Designing a minibinder against the sigma factor SigE

How can a small protein cover greasy side chains when charges of both signs lie among them? That is the problem at this largely helical site on the ECF RNA polymerase sigma factor SigE from Bacteroidota, where leucines and aromatic rings mingle with acidic and basic residues.

Target sequence: MQVKKITYGGDVHSGIRSEGWFRKVFDESYDHLRNYLYYLSGDIYWVDDTIQEVFMTLWTKRFSVREETLLPWLYTIGRNLFLKQKRHEAVRLKFEKRFPAEEPWGEDPGLAEQEEFDARLLSAISSMPEKCRTVFLMSRMDEMSNGEIASRLGVSVKAVEKHITKALRILRQKLEDLK

Starting binder, with 69 residues and two helices: MSEELRRLIEEYERLFREYREERRELLDQALNSPDPEESRAAFDELFELGIEFRASRREIVRRIREARR

Predicted starting complex, target first:
């Protein structure tokens, strides 16, 4: 799928968020959001369902979402849905422990290590100041250049560079001992 | 233990070792490379590696469970 420039439709009224606008946002953000959600969950069926819910939320709230930070906002919705799913999973596991399964398969060290890495990475990103996190996600998840980010956020390229540097410092501090 | 089960367990152990090594290298490059493009590319590869490992692990674990039944 080729990335297209976002253009206003032929509508002269500012703030109109039409089906055409929605389709362009969907086309530009779908792959980024899908990769992010799959990284979080590892479950393609959950990802497919969750993408639908994220974009339904976008449509419902389309007049209140800032275009400049749209993709990080979509990530936030998806992350919240993932955390909600983890709470439901924890409740189900408590129920299953009361009624144990047949034969348990032994502990899976690869799953435990992957879950620890993922949790540490998400925690580190969540601990970033909001502007820093927004810039980092636009740079690394949206693959935006520093110039594009600066233009979208109305800040200097130098300010974008400082936010990226701070984001990387936070990640180094939080993740240094992962090997 | 069956030959198939032993081979699957060995395959999983190799996948896990390779994942851990590659993840460590990519994380270092992503965080510490002085070249911003190299850092960006390393983050992309790190995310893709996680996706690929999850899929491969899920499949091997499924086969291990089937071979134990």
């Amino acid at each position: 799928m080729q990335v297209k420039k976002i253009t206003y439709g032929g509508d002269v009224h500012s703030g109109i968020r039409s089906e055409g606008w929605f389709r362009k946002v969907f086309d530009e953000s779908y792959d980024h959001l899908r990769n992010y959600l799959y990284y979080l969950s590892g479950d393609i069926y959950w990802v497919d369902d969750t993408i639908q819910e994220v974009f339904m939320t976008l449509w419902t709230k389309r007049f209140s979402v800032r275009e400049e930070t749209l993709l990080p906002w979509l990530y936030t919705i998806g992350r919240n849905l993932f955390l909600k799913q983890k709470r439901h999973e924890a409740v189900r596991l408590k129920f299953e422990k009361r009624f144990p399964a047949e034969e348990p398969w032994g502990e899976d060290p690869g799953l435990a290590e992957q879950e620890e890495f993922d949790a540490r990475l998400l925690s580190a990103i969540s601990s970033m100041p909001e502007k820093c996190r927004t810039v980092f996600l636009m740079s690394r998840m949206d693959e935006m250049s520093n110039g594009e980010i600066a233009s979208r956020l109305g800040v200097s390229v130098k300010a974008v560079e400082k936010h990226i540097t701070k984001a990387l410092r936070i990640l180094r501090q939080k993740l240094e001992d992962l090997k | 233990m069956s030959e198939e089960l032993r081979r699957l367990i060995e395959e999983y152990e190799r996948l896990f070792r390779e994942y851990r090594e590659e993840r460590r290298e990519l994380l270092d490059q992503a965080l510490n490379s002085p070249d911003p493009e190299e850092s960006r590319a390393a983050f992309d590869e790190l995310f893709e590696l996680g996706i690929e490992f999850r899929a491969s692990r899920r499949e091997i674990v499924r086969r291990i469970r089937e071979a134990r039944r």

Every structure and binding verdict here is computed, and none has been measured. Each round alters the best design so far, called the template, and all changes are to the binder.

Round 1. What happens when p.Arg40Ala removes a positive charge from the second helix?

Result: The change is predicted to be harmless but no help, so the template stays. Arg40 lies against the like-charged target Arg140, and alanine keeps that contact without the charge. Any repulsion relieved appears to matter little.

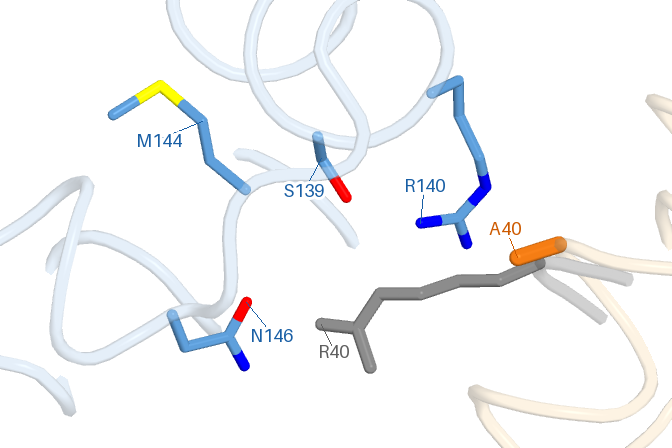
The p.Arg40Ala site, with the old side chain gray, the new one orange, and target residues including Arg140 and Met144 blue. Each close-up shows one of several predicted models, with close polar atoms joined by dashes; the description keeps to bonds found in a majority of the models.

Round 2. How does p.Phe43Tyr, adding a hydroxyl in the second helix, fare?

Result: The calculation disfavors it, and phenylalanine stays. Phe43 nestles among target Phe136, Arg140, Leu168 and Leu171, whereas the tyrosine variant cannot be placed reliably. Burying a polar group in such oily surroundings is probably costly.

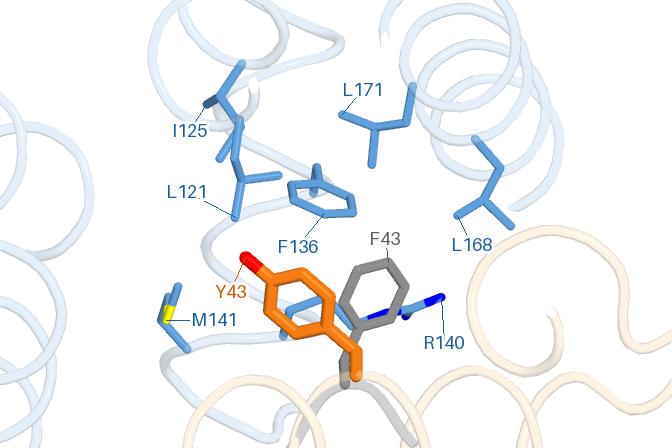
The p.Phe43Tyr site with target Phe136, Arg140, Leu168 and Leu171.

Round 3. What about the same substitution farther along that helix, p.Phe53Tyr?

Result: It is predicted to boost binding and enters the template. Phe53 rests on target Gln114, and tyrosine reaches target Gly110 as well. Binder Tyr12 and Arg57 gain contact with target Pro109 and Gly110, respectively, though binder Arg40 leaves target Arg140. A snugger fit around the glycine may explain the gain.

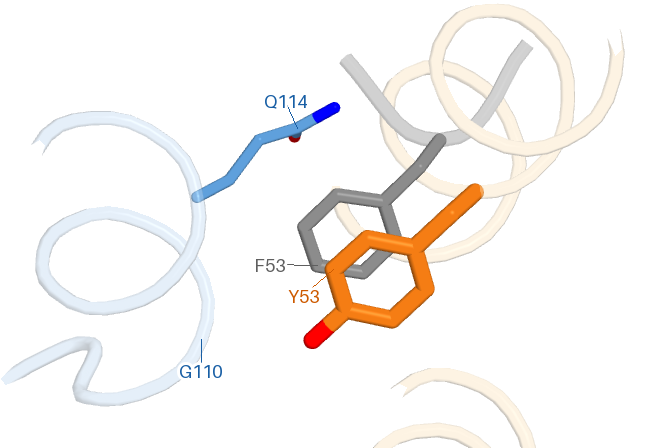
The p.Phe53Tyr site with target Gly110 and Gln114.

Round 4. What does a larger ring in the first helix, p.Phe16Trp, do?

Result: Predicted binding diminishes, so the change is dropped. Phe16 spans target Pro109, Gly110 and Glu113, but tryptophan keeps only Gly110, and binder Arg20 loses its salt bridge to target Glu113. The bigger ring seems to fit this surface less well.

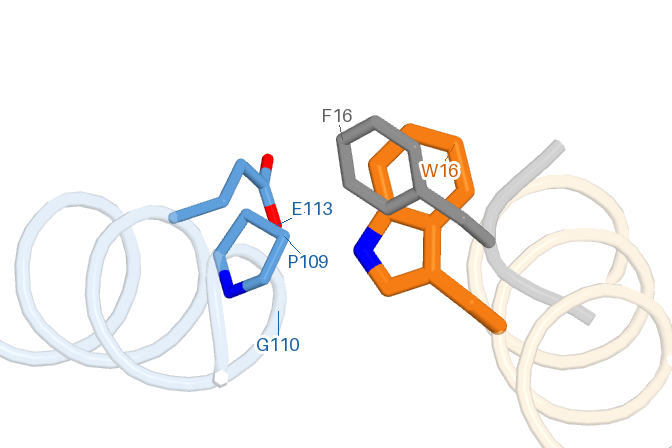
The p.Phe16Trp site with target Pro109, Gly110 and Glu113.

Round 5. How do p.Asp44Ser and p.Ala55Arg, both in the second helix, fare together?

Result: The pair is favored by the calculation and carried forward. Asp44 puts a negative charge near target Glu143, while the neutral serine just brushes it. Position 55 has no lasting target contact before or after. Relief of repulsion is plausible, but neither change is tested alone.

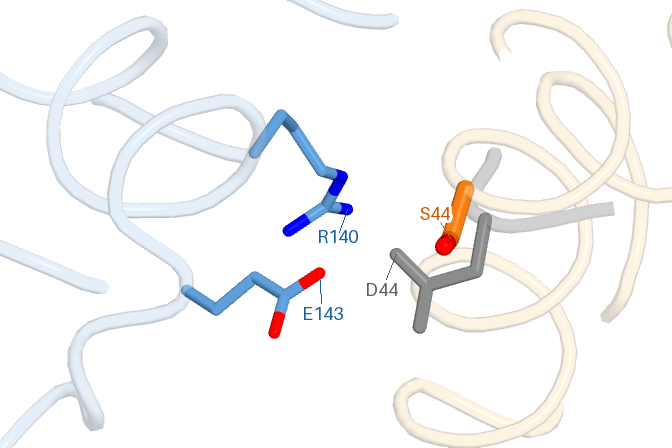
The p.Asp44Ser site with target Arg140 and Glu143.

Round 6. What follows from p.Arg20Leu, p.Asp28Ser, p.Ala30Gly and p.Asn32Asp in the first helix?

Result: The set is predicted to be helpful, and all four join the template. Asn32 only grazes target Arg172, whereas Asp32 forms salt bridges with target Arg172 and Lys179. Leu20 leans on target Glu113 in place of the old salt bridge, Ser28 and Gly30 hardly meet the target, and binder Leu27 and Leu31 now reach target Lys179. The new charge pairing may contribute, but the credit belongs to the group.

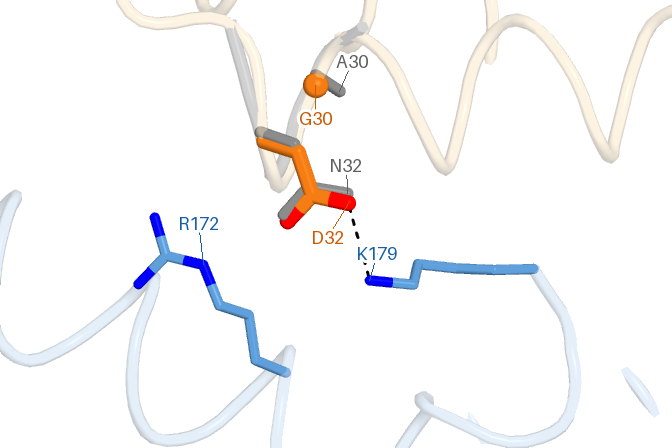
The p.Asn32Asp and p.Ala30Gly sites with target Arg172 and Lys179.

Round 7. What is the effect of p.Ala41Arg, an added charge in the second helix?

Result: Predicted binding is essentially unchanged, and the template keeps alanine. Neither side chain holds a contact with the target, which probably explains the indifference.

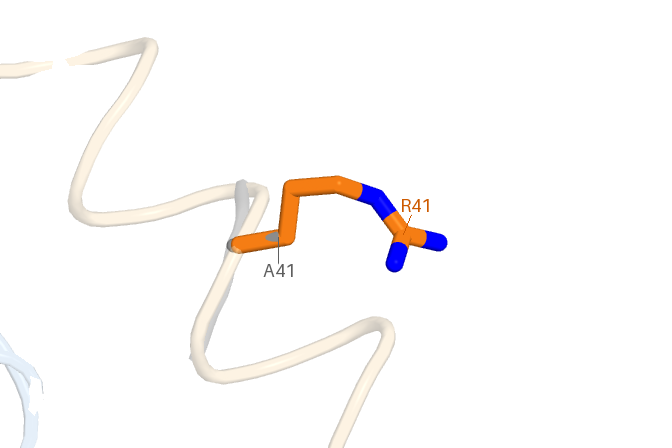
The p.Ala41Arg site, with no target residue near enough to draw.

Round 8. How about p.Leu31Trp in the first helix with p.Arg58Lys in the second?

Result: The calculation strongly disfavors the pair, and neither is kept. Leu31 touches target Leu171, Arg172 and Lys179, and its backbone hydrogen-bonds to that arginine. Tryptophan retains only Leu171. Lys58 settles against target Gly42, which Arg58 merely skims. The bulky ring is the likelier cause, though the two are not separated.

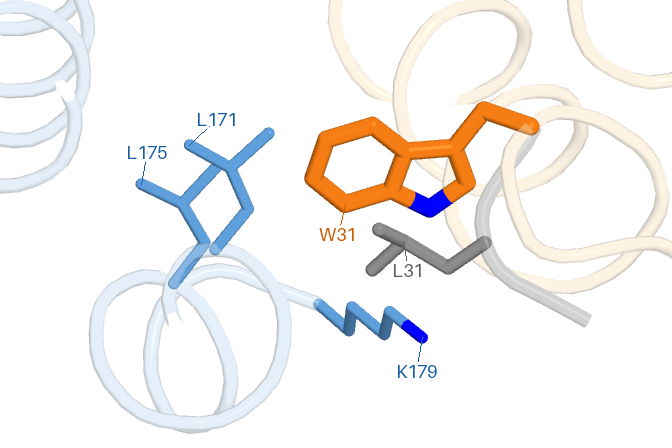
The p.Leu31Trp site with target Leu171, Leu175 and Lys179, the old binder overlaid on the new pose.

Round 9. What does an aromatic side chain do in p.Arg40Trp?

Result: It is predicted to diminish binding sharply and is discarded. In this template, Arg40 lies along target Arg140 and Glu143 and hydrogen-bonds to the latter's backbone. Tryptophan instead bonds to target Ser139 and reaches target Phe136, Ile164, Ala167 and Leu168. Meanwhile binder Leu31 slips off target Leu171, and binder Arg24 and Leu27 leave target Lys179. The added contacts seem to come at the price of shifting the first helix.

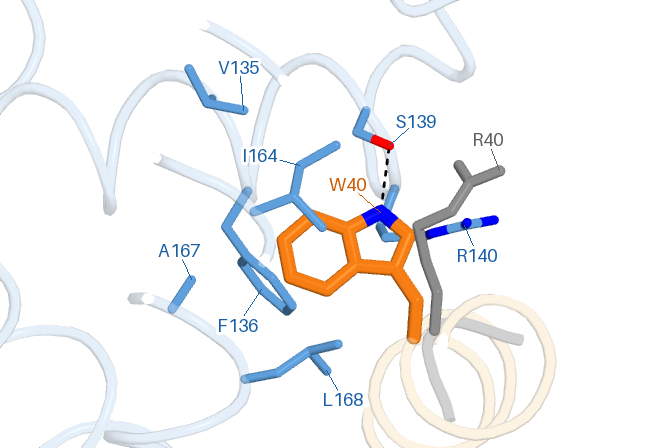
The p.Arg40Trp site with target Phe136, Ser139, Arg140, Ile164 and Leu168, the old binder overlaid on the new pose.

Round 10. What happens when p.Gly50Phe adds a ring midway along the second helix?

Result: The change is predicted to be very harmful, and glycine stays. The Gly50 backbone hydrogen-bonds to target Gln114, while phenylalanine yields no trustworthy model of the complex. The helix probably passes too close to the target to admit a ring.

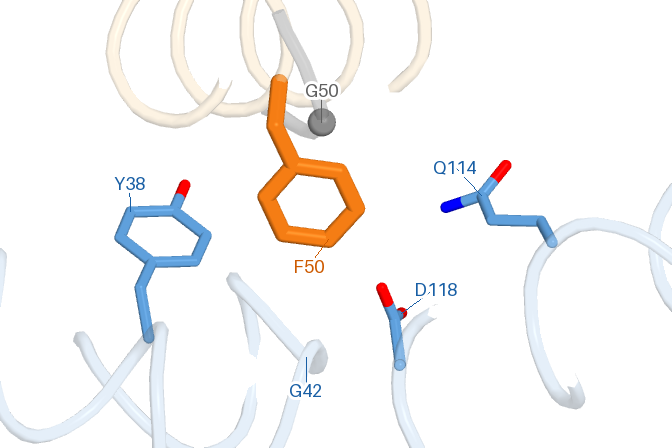
The p.Gly50Phe site with target Tyr38, Gly42, Gln114 and Asp118.

Round 11. How do p.Leu20Ile, p.Asp32Glu, p.Arg57His and p.Arg58Ala, spread over both helices, fare?

Result: They are disfavored by the calculation and set aside. Glu32 keeps the salt bridge to target Lys179 but not to Arg172, and His57 trades a salt bridge with target Asp108 for a hydrogen bond. Ile20 still meets target Glu113, Ala58 has no steady partner, and binder Gly50 loses its bond to target Gln114. Poorer charge pairing may be responsible, but no single change can be blamed.

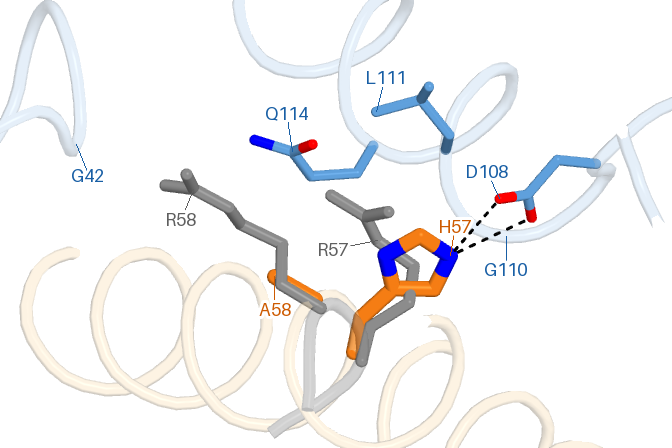
The p.Arg57His and p.Arg58Ala sites with target Gly42, Asp108, Gly110 and Leu111.

Round 12. What does a hydroxyl do in p.Phe47Tyr, on the second helix?

Result: Modelled binding diminishes, so the template stands. Phe47 sits among target Tyr39, Leu121, Arg140 and Met141, and tyrosine holds none of these steadily. As at binder position 43, the largely nonpolar surroundings may not suit a hydroxyl.

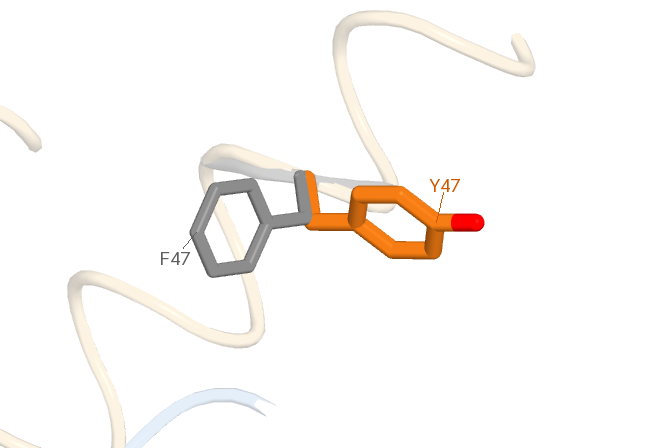
The p.Phe47Tyr site, the old binder overlaid on the new pose, with no target residue near enough to draw.

Round 13. How does a neutral amide fare in p.Arg40Gln?

Result: It is predicted to be harmful and is not adopted. Glutamine gives up target Glu143, bonds to target Ser139 and touches target Ile164 and Leu168, while binder Ser39 and Phe43 lose contacts with target Arg140. Since alanine is tolerated in the starting design, this rearrangement, reminiscent of tryptophan's, is a likelier cause than the lost charge.

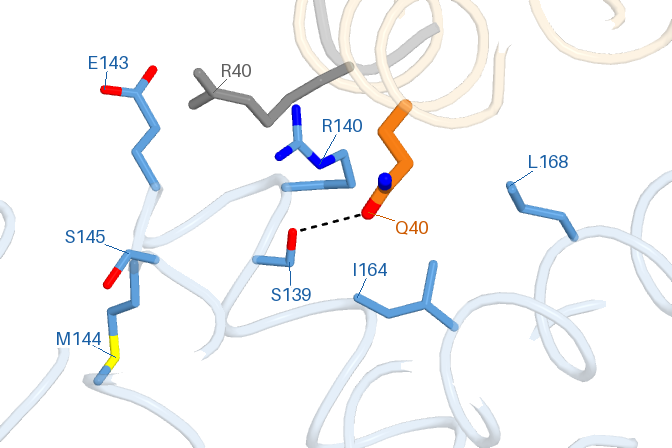
The p.Arg40Gln site with target Ser139, Arg140, Glu143, Ile164 and Leu168.

Round 14. And what of a different basic residue, p.Arg40Lys?

Result: The calculation shows no real preference, and arginine stays. Lysine also lies along target Arg140 and Glu143, with its hydrogen bond moved to the backbone of target Met144. It appears to do much the same job.

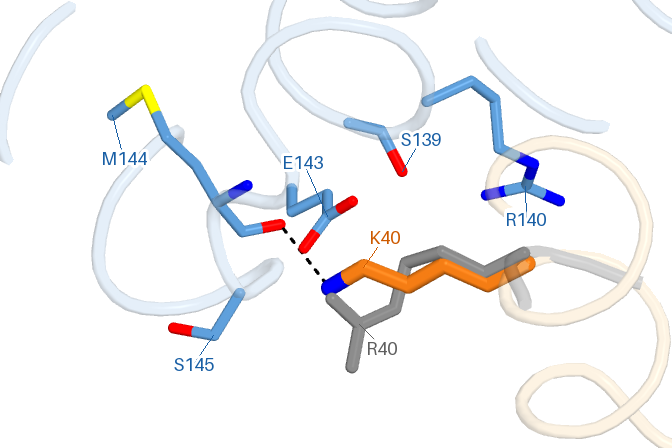
The p.Arg40Lys site with target Arg140, Glu143 and Met144.

Round 15. What comes of p.Arg24Glu in the first helix with p.Arg58Pro in the second?

Result: Together they are predicted to diminish binding, and both are dropped. Glu24 touches target Lys179, as Arg24 does, without forming a salt bridge. Pro58 loses a glancing contact with target Gly42, and binder Phe16 parts from target Pro109. These contacts explain little. Proline may strain the helix, but its effect is not isolated.

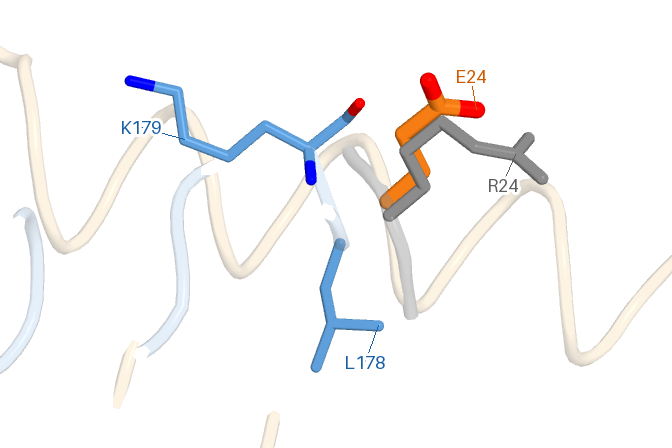
The p.Arg24Glu site with target Leu178 and Lys179.

The best design overall is the round 6 template, which the calculation strongly favors over the start, with a confidently predicted interface. It carries p.Arg20Leu, p.Asp28Ser, p.Ala30Gly, p.Asn32Asp, p.Asp44Ser, p.Phe53Tyr and p.Ala55Arg.

Final sequence: MSEELRRLIEEYERLFREYLEERRELLSQGLDSPDPEESRAAFSELFELGIEYRRSRREIVRRIREARR

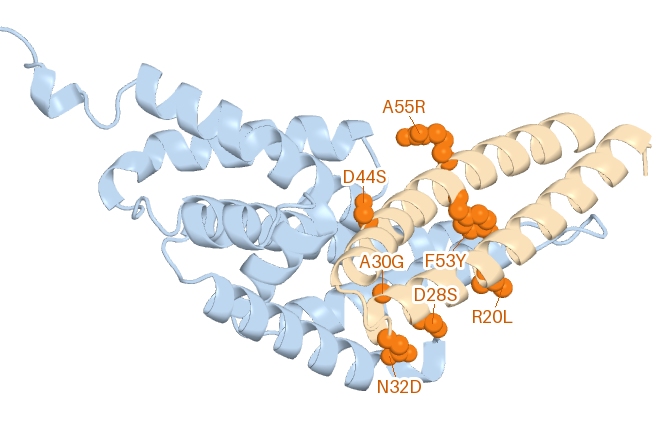
The whole final complex, with the target pale blue, the binder pale orange, and side chains that differ from the start as orange spheres.

What, then, does this target want? The predictions favor a nonpolar core, with binder Phe43 and Phe47 against target Phe136, Leu168, Leu121 and Met141, and binder Leu31 on target Leu171. Beside target Gln114, they favor a tiny Gly50 and a tyrosine at binder position 53, which joins binder Phe16 around target Gly110. The favored designs also match the surrounding charges: binder Asp32 faces target Arg172 and Lys179, binder Arg57 faces target Asp108, and a neutral binder Ser44 hydrogen-bonds to target Glu143. These three positions and Leu31 are tested only in combination with others.

Binder position 40 accepts arginine or lysine, and alanine in the starting design, but side chains that reach toward target Ile164 and Leu168 are disfavored. The predictions also argue against hydroxyls on the rings at binder positions 43 and 47, and against bulkier aromatic replacements at 16, 50 and probably 31.